# Reading the interface between a helical minibinder and a VOC domain protein

The surface this binder covers is mostly β-sheet, rich in methionines and aromatic side chains, with scattered charged residues and loops around its rim. It belongs to a VOC domain-containing protein, and the target sequence may represent just one domain of it. The binder has 73 residues. Its first helix lies along the sheet, while its second meets a methionine-rich edge. Any effect on binding described here is a computed prediction, as are the structures, and nothing has been measured.

Target sequence: MTAHGAFHWNELMTRDAAKAKDFYGKSLGWTFDDMPMGPDMTYTIIRSNGEMVGGMMQIGGPAFEGVPDHWMSYIAVDDVDKRIEKLKAGGGRVMREPWVAEGVGRIAIVADSNGAAQGWMTPADGVS

Starting binder sequence: SLMAWILTHLLALFFAKKLRKYQKKIKKVKRELGKLGKEKEAKKIEKELRKKMMKEVRKIYRKFMKIIKPFLQ

Predicted starting complex, target first:
Amino acid sequence: MTAHGAFHWNELMTRDAAKAKDFYGKSLGWTFDDMPMGPDMTYTIIRSNGEMVGGMMQIGGPAFEGVPDHWMSYIAVDDVDKRIEKLKAGGGRVMREPWVAEGVGRIAIVADSNGAAQGWMTPADGVS
Amino acid sequence: SLMAWILTHLLALFFAKKLRKYQKKIKKVKRELGKLGKEKEAKKIEKELRKKMMKEVRKIYRKFMKIIKPFLQ
């Protein structure tokens, strides 16, 4: 269970997962477990000292043209619907309205007042 | 495309949530059976849990790709 306001999960979207693994392996000592999810899709688990600390997915093709390599964070919130009101009042923007992802939680995709995209979610197992 | 970006991040989050669930189960089995000196039994159960995990994530992949395909073109 993740506390309200804390990072729930972080993931990297990159065009070159092999280069990213080499970079973070050397610079941070991360290790990686590749999980083939389908014929054209591998989800990579990032580990630091054996612990899962995030994920990585390779992106590419026309659907992602113009999208830079980036990290995406998901922040646990007590009530995503109420927090969206504070988001808007503070100059943030909703990119995808809250919806229930069965077994995961109620999730919105938002941008803060400076345009930083991120996920806010009320996890299905609650917040502390 | 914005929709492809959103849906891909959501798919990754679903994978991450499922993988974390099974990692917790595997850690618990290894800890409890390790206390009893039953490491071979722990490895057998871990193998079955990993098979179950992969079956579930492949189902998520197939369902999700039906939704995302129109946005990839």

Each variant is built from, and compared with, the best design up to that point, which I call the template.

## The middle of the first helix

The first variant carries L11M, and it is predicted to bind more tightly. Binder L11 rests against target M41, whereas the methionine only grazes target M41 and M57, so the local contacts do not explain the gain. The benefit may come from a shift in the second helix, where binder M53 now meets target M35 and binder R58 reaches target P36 and M37. L11M goes into the template.

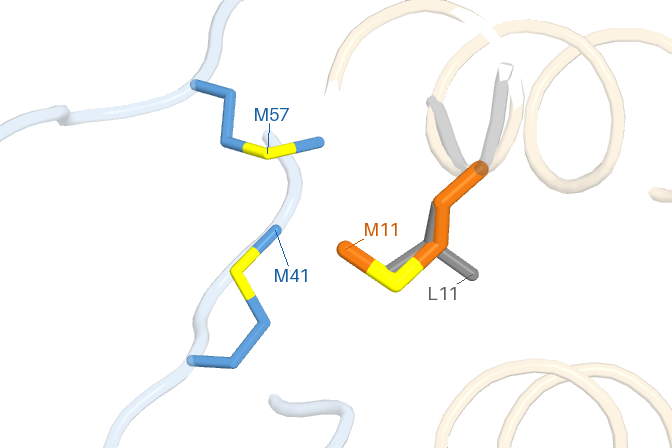
L11M beside target M41 and M57, with the old side chain in gray, the new one in orange and target residues in blue. Throughout, dashed lines are the polar contacts of just the one model drawn; only those that persist from model to model count as bonds in the text.

With A12L, the modelled interface improves. The binder's alanine already touches target Y43 and M57, and leucine keeps both while extending to target E11. Binder W5 also picks up target M13. The likely reason is that alanine leaves room above the sheet which a longer side chain can fill. This substitution is carried forward too.

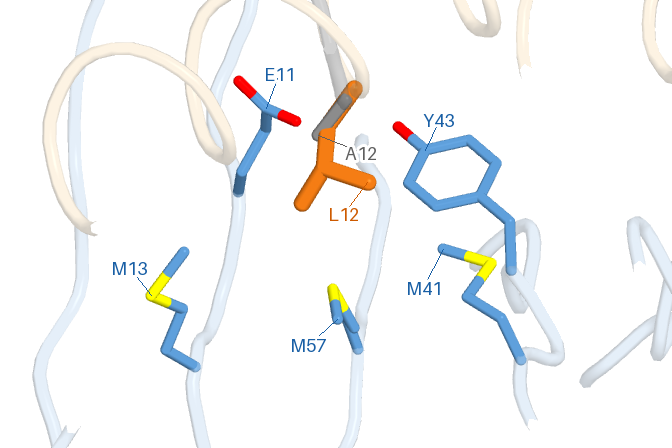
A12L among target E11, M13, M41, Y43 and M57.

Substituting R20H leaves predicted binding about the same. Binder R20 lies against target W9 and hydrogen-bonds to the backbone of target H8. Histidine keeps the W9 contact and adds target M52, and although it gives up the hydrogen bond, binder K17 forms its own to target H8. These changes may simply offset each other. The template keeps R20.

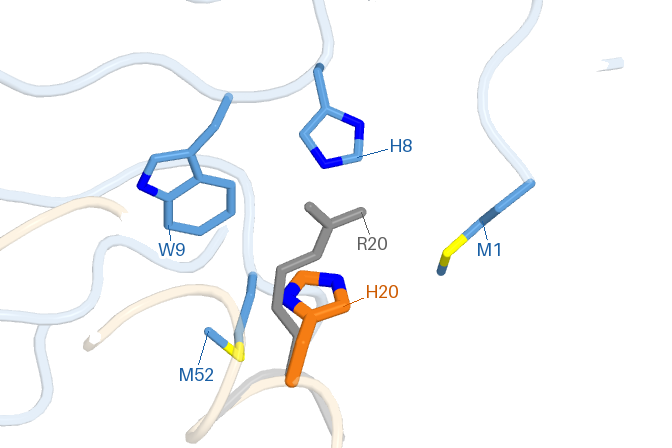
R20H near target H8, W9 and M52.

## The sheet and its edges

The R58D variant is predicted to bind more weakly. From the second helix, binder R58 donates a hydrogen bond to the backbone of target P36 and leans on target M37, while aspartate makes no lasting contact. Binder M54 also loses target M35, though the first helix gains some packing along that edge. Aspartate is short and cannot donate to a backbone carbonyl, which plausibly loosens the second helix's hold. R58 stays.

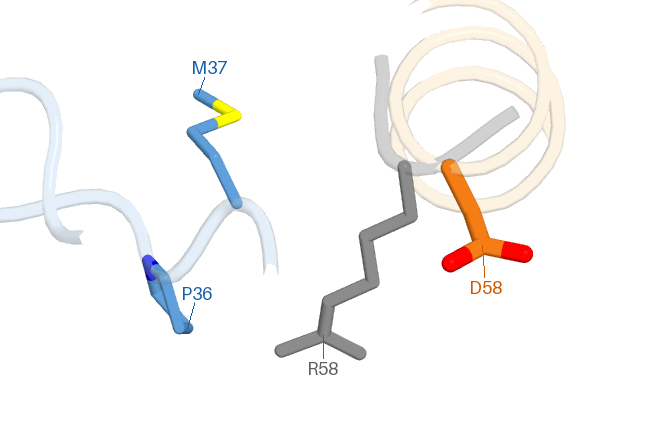
R58D next to target P36 and M37.

Combining H9T, L12Y and K27H makes the modelled interface deteriorate sharply. In the template, binder H9 sits against target M13 and M72 and hydrogen-bonds to target H70, binder L12 covers target E11, Y43 and M57, and binder K27 pairs with target E51. The variant cannot be placed reliably on the target, so its new contacts are unknown. Threonine may be too short or tyrosine too bulky, but this variant cannot separate the effects. None of the three is kept.

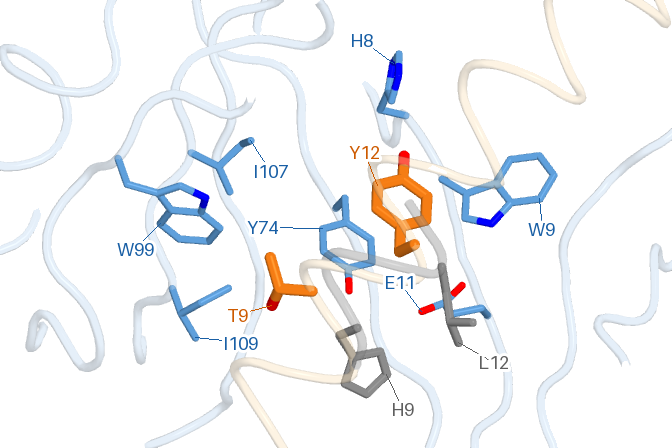
L12Y and H9T with target residues including W9, E11, Y74 and W99.

R20S makes no appreciable difference to predicted binding. Serine gives up the arginine's contacts with target H8 and W9 and touches target M52 instead. Binder K17 again forms a hydrogen bond to target H8, this time losing its salt bridge to target D125. Since arginine, histidine and serine fare alike, binder position 20 appears undemanding in this template, which remains unchanged.

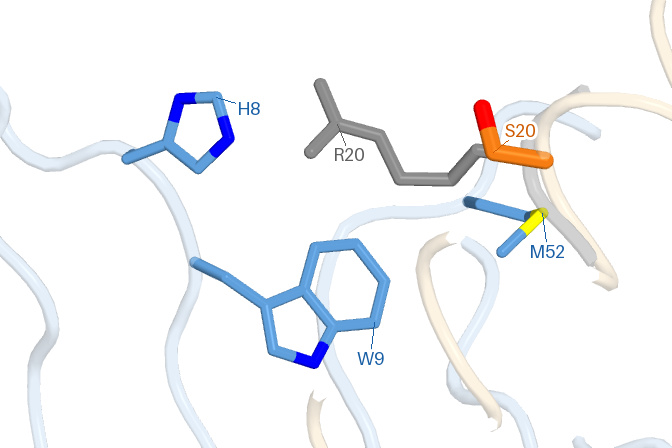
R20S alongside target H8, W9 and M52.

The modelled interface also holds steady with K27S. The salt bridge from binder K27 to target E51 disappears, and serine finds no stable partner. Ion pairs at an interface's rim often contribute little, because water solvates the separated charges well, and that may be the case here. The template retains K27.

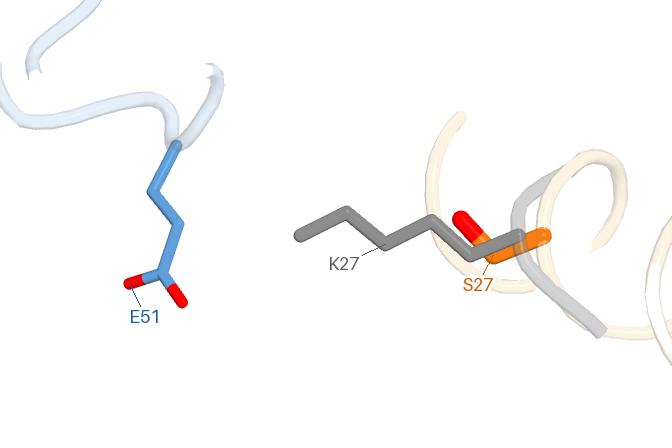
K27S opposite target E51.

A variant with L12V, V57E and R58K is predicted to bind far more weakly. Its position on the target is too uncertain to read contacts from, so only the old ones offer clues. Valine has less reach than binder L12 toward target E11, Y43 and M57. Glutamate puts a charge where binder V57 meets the nonpolar target M37, and lysine may not reproduce the bond from binder R58 to the backbone of target P36. Any of these could contribute, and all are dropped.

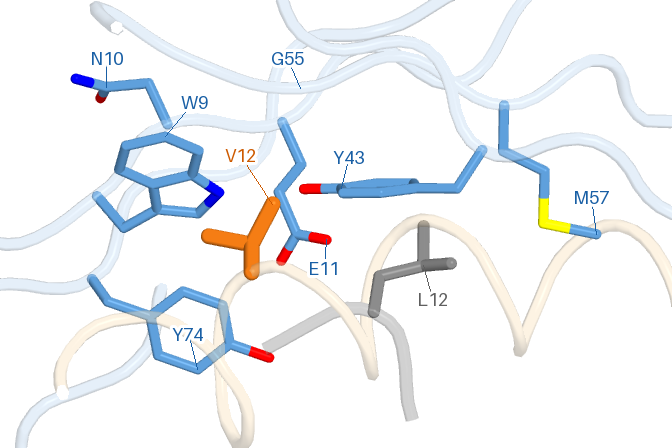
L12V, with the variant laid onto the earlier design's pose, near target W9, E11, Y43, M57 and Y74.

## The binder's ends and the adjoining sheet

Near the binder's C-terminus, F71W leaves the modelled interface essentially level. Phenylalanine and tryptophan both only brush target A63, and the one contact gained is far away, between binder R20 and target M52. The larger ring seems to find no further target surface to cover, so the substitution is not adopted.

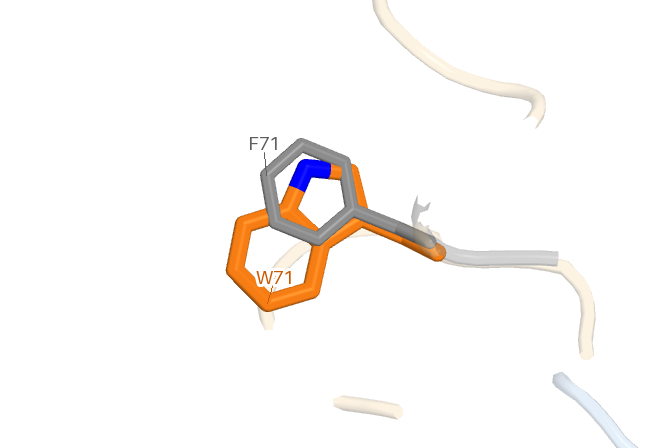
F71W, with no target residue close enough to be drawn.

With W5M, the design is predicted to bind much more weakly. Binder W5 nestles among target M13, F64, H70, M72 and I109 and hydrogen-bonds to H70. Methionine retains only the packing against target M13 and H70. Farther away, binder K17, R20 and R58 lose polar links to the target, and new contacts from binder L2 and H9 do not compensate. One possible cause is that this end of the helix loses some of its grip on the target loop bearing F64. W5 remains.

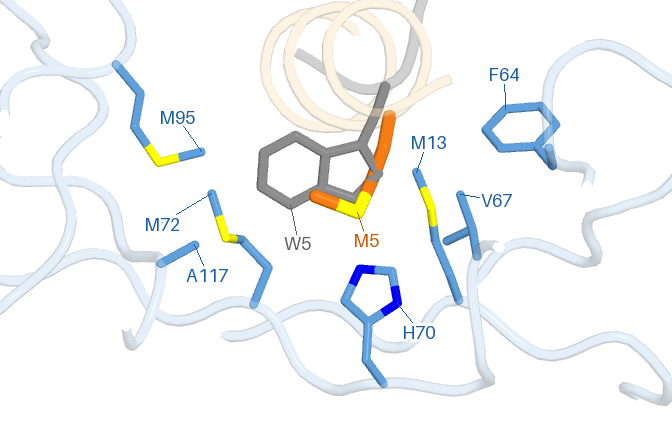
W5M surrounded by target residues including M13, F64, H70 and M72.

When H9K, L10D and Q23F are made together, the modelled interface deteriorates severely. No trustworthy bound arrangement emerges. Lysine replaces the binder histidine that fits against target M13, H70 and M72, aspartate replaces a leucine lying on target W99 and I107, and phenylalanine cannot make the hydrogen bond from binder Q23 to target R47. Burying charges against nonpolar surface is usually costly and is a reasonable suspect, though no single substitution can be blamed. The template is unchanged.

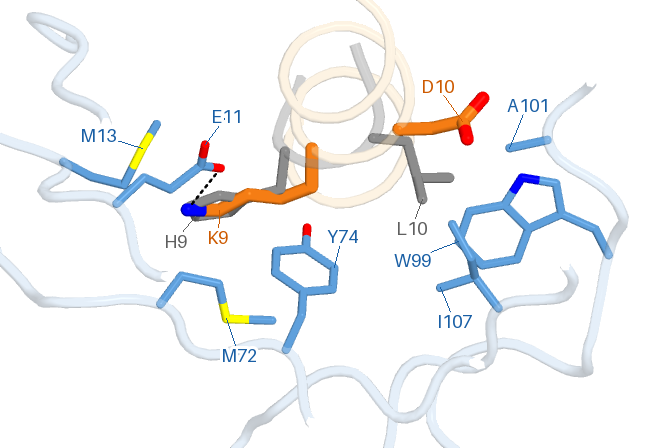
H9K and L10D with target residues including M13, M72, W99 and I107.

F71L gives a design that is expected to bind more weakly. The glancing contact of binder F71 with target A63 is gone. In addition, binder W5 loses target M13, and binder R20 loses its hydrogen bond to the backbone of target H8. So marginal a direct contact hardly explains the result, although an aromatic ring here might help support the binder's own fold. Leucine is not carried forward.

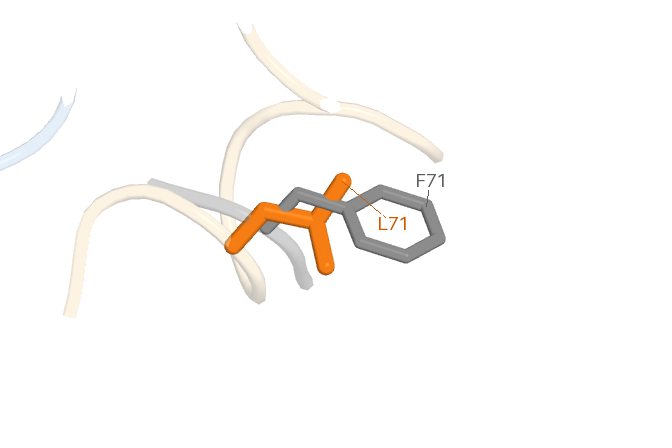
F71L, shown without target residues because none lies near enough.

## Where the first helix crosses the outer strands

L19I improves the modelled interface. In the template, binder L19 contacts target Y43 and I45. Isoleucine holds on to both and also engages target M35 and M52. The two side chains are the same size and similarly hydrophobic, so the gain probably comes from shape, with branching closer to the backbone suiting this patch. I19 joins the template.

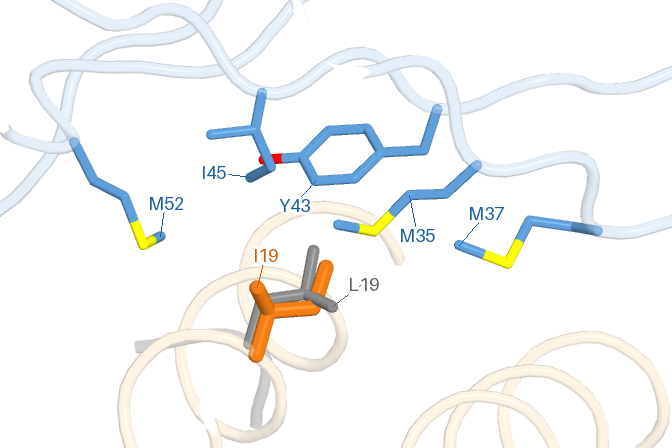
L19I among target M35, M37, Y43, I45 and M52.

One helical turn along, Q23D is predicted to make the design bind more tightly. The hydrogen bond from binder Q23 to target R47 becomes a salt bridge, and the contact with target M52 persists. Binder K27 gains a hydrogen bond to the backbone of target G50 but also comes close to the like-charged target R47, while binder H9 and L13 lose hydrogen bonds to target E11. A carboxylate likely helps by complementing R47, and it may also soften the repulsion from the nearby lysine. D23 is kept.

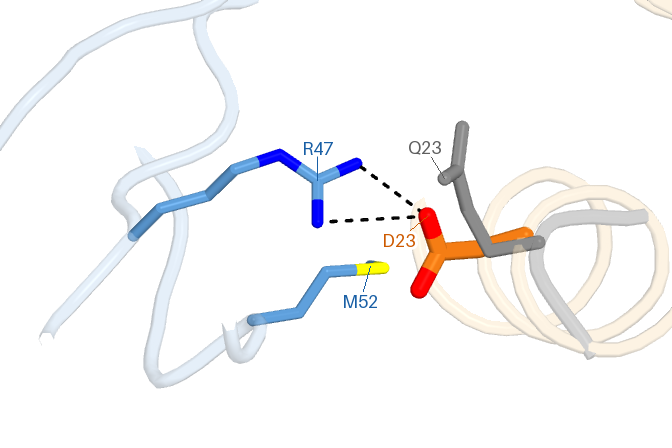
Q23D facing target R47 and M52.

The variant combining A16R, K17T and F71Y is predicted to bind more tightly. Binder A16 touches only target W9, whereas arginine stretches along target H8, W9 and Y43 and hydrogen-bonds to H8 and the backbone of target S128. At binder position 17, threonine keeps target V104 and exchanges target G103 for V127. Binder R20 and K24 also engage target S128, while binder Y71 merely skims target A63, as phenylalanine does. Recruiting the target's C-terminal tail is a plausible explanation, but the credit belongs to the group, and all three enter the template.

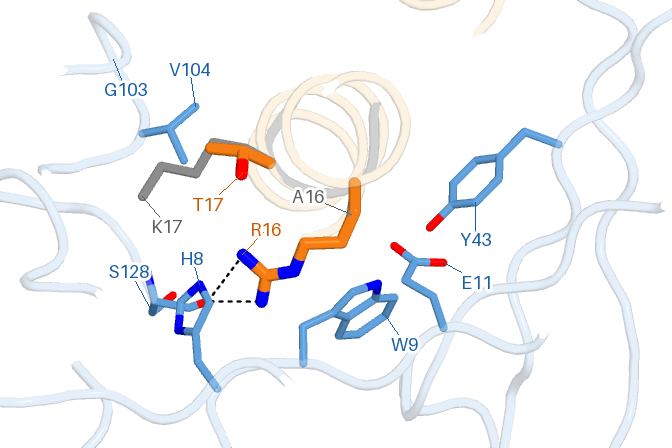
A16R and K17T with target residues including H8, W9, Y43, V104 and S128.

## The N-terminal turns of the first helix

H9P causes the modelled interface to deteriorate greatly. Proline still touches target M13 and keeps the backbone hydrogen bond with target Y74, whose ring region it now adjoins, but the histidine's contact with target M72 and hydrogen bond to target H70 are lost. Binder S1 and W5 also lose their hydrogen bonds to target A63 and H70, respectively. Proline lacks the amide hydrogen a helix needs, so it probably distorts these turns as well as removing a useful side chain. H9 stays.

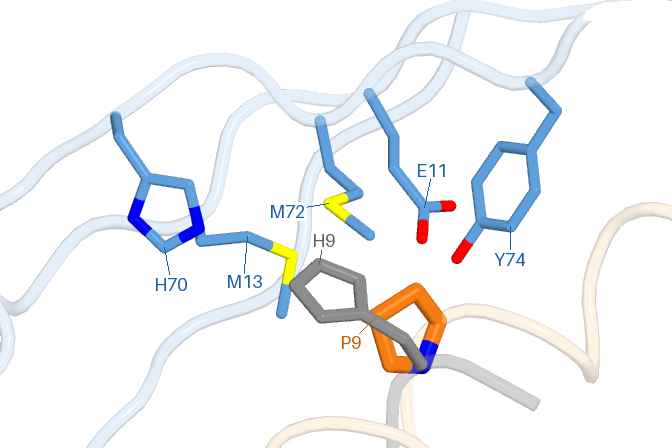
H9P beside target E11, M13, H70, M72 and Y74.

Predicted binding is about equal after L12H. Histidine preserves the leucine's packing against target E11, Y43 and M57, adds target M13 and hydrogen-bonds to E11, as binder H9 now does too. In exchange, binder W5 and T8 lose target M13, and W5 loses its packing against target H70. Those losses and the cost of desolvating a polar ring may cancel the gains. The template keeps L12.

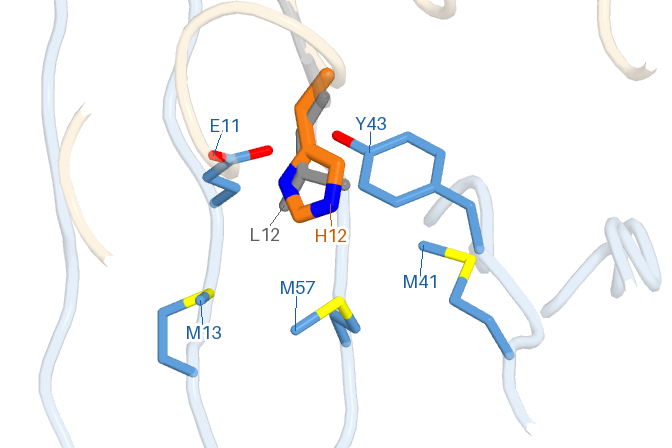
L12H amid target E11, M13, M41, Y43 and M57.

W5R leaves the design predicted to bind about as tightly as before. Arginine gives up the tryptophan's contacts with target M13, H70, M72 and A117 and lies along the target loop at A63, F64 and V67. Binder A4 gains target A63, while binder S1 and H9 lose their hydrogen bonds to target A63 and H70. Both tryptophan and arginine reach target F64, which methionine does not, so holding that loop may matter more than side chain class. The comparison is tentative because W5M is made on an earlier template. W5 is retained.

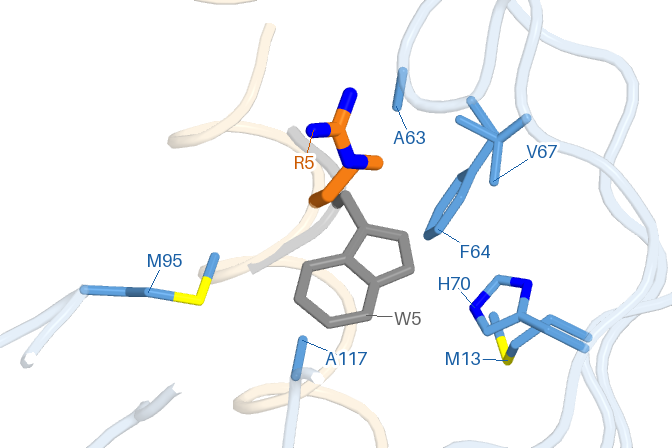
W5R near target residues including M13, A63, F64, V67 and H70.

## The interface as a whole

The best design overall is the template produced by the A16R, K17T and F71Y variant, which also carries L11M, A12L, L19I and Q23D. It is predicted to bind far more tightly than the starting design.

Final binder sequence: SLMAWILTHLMLLFFRTKIRKYDKKIKKVKRELGKLGKEKEAKKIEKELRKKMMKEVRKIYRKFMKIIKPYLQ

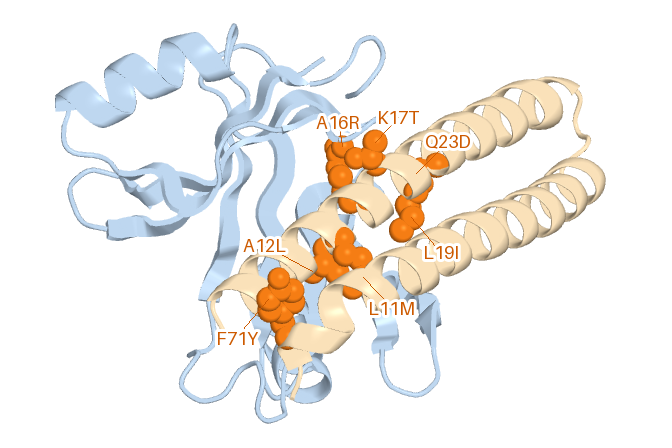
The whole final complex, with the target in pale blue, the binder in pale orange and side chains that differ from the start as orange spheres.

The predictions favor an unbroken helix that lays a largely hydrophobic face across the sheet. Binder L10, L13, F14 and F15 supply much of that face, though none is varied alone. Near the N-terminus, the models favor histidine at binder position 9, against target M13, H70 and M72, and a large side chain at position 5 that reaches target F64, either tryptophan or arginine. Binder position 12 does well with a medium-sized residue, leucine or histidine, over target E11, Y43 and M57. Isoleucine is preferred to leucine at binder position 19, and methionine to leucine at 11, the latter for less clear reasons.

Around the rim, the predictions favor aspartate at binder position 23, opposite target R47, and arginine at 58, reaching the backbone of target P36. Binder R16 and T17, which meet the target's tail, are favored as a set with Y71. Binder positions 20 and 27 tolerate the single substitutions tried, and position 71 appears to prefer an aromatic ring despite hardly meeting the target.

The binder substitutions to avoid, going by these predictions, are proline at 9, methionine at 5, aspartate at 58 and leucine at 71. New charges at binder positions 9, 10 and 57, threonine at 9, and valine or tyrosine at 12 also deserve caution, although they appear only in combinations and their individual effects remain unknown.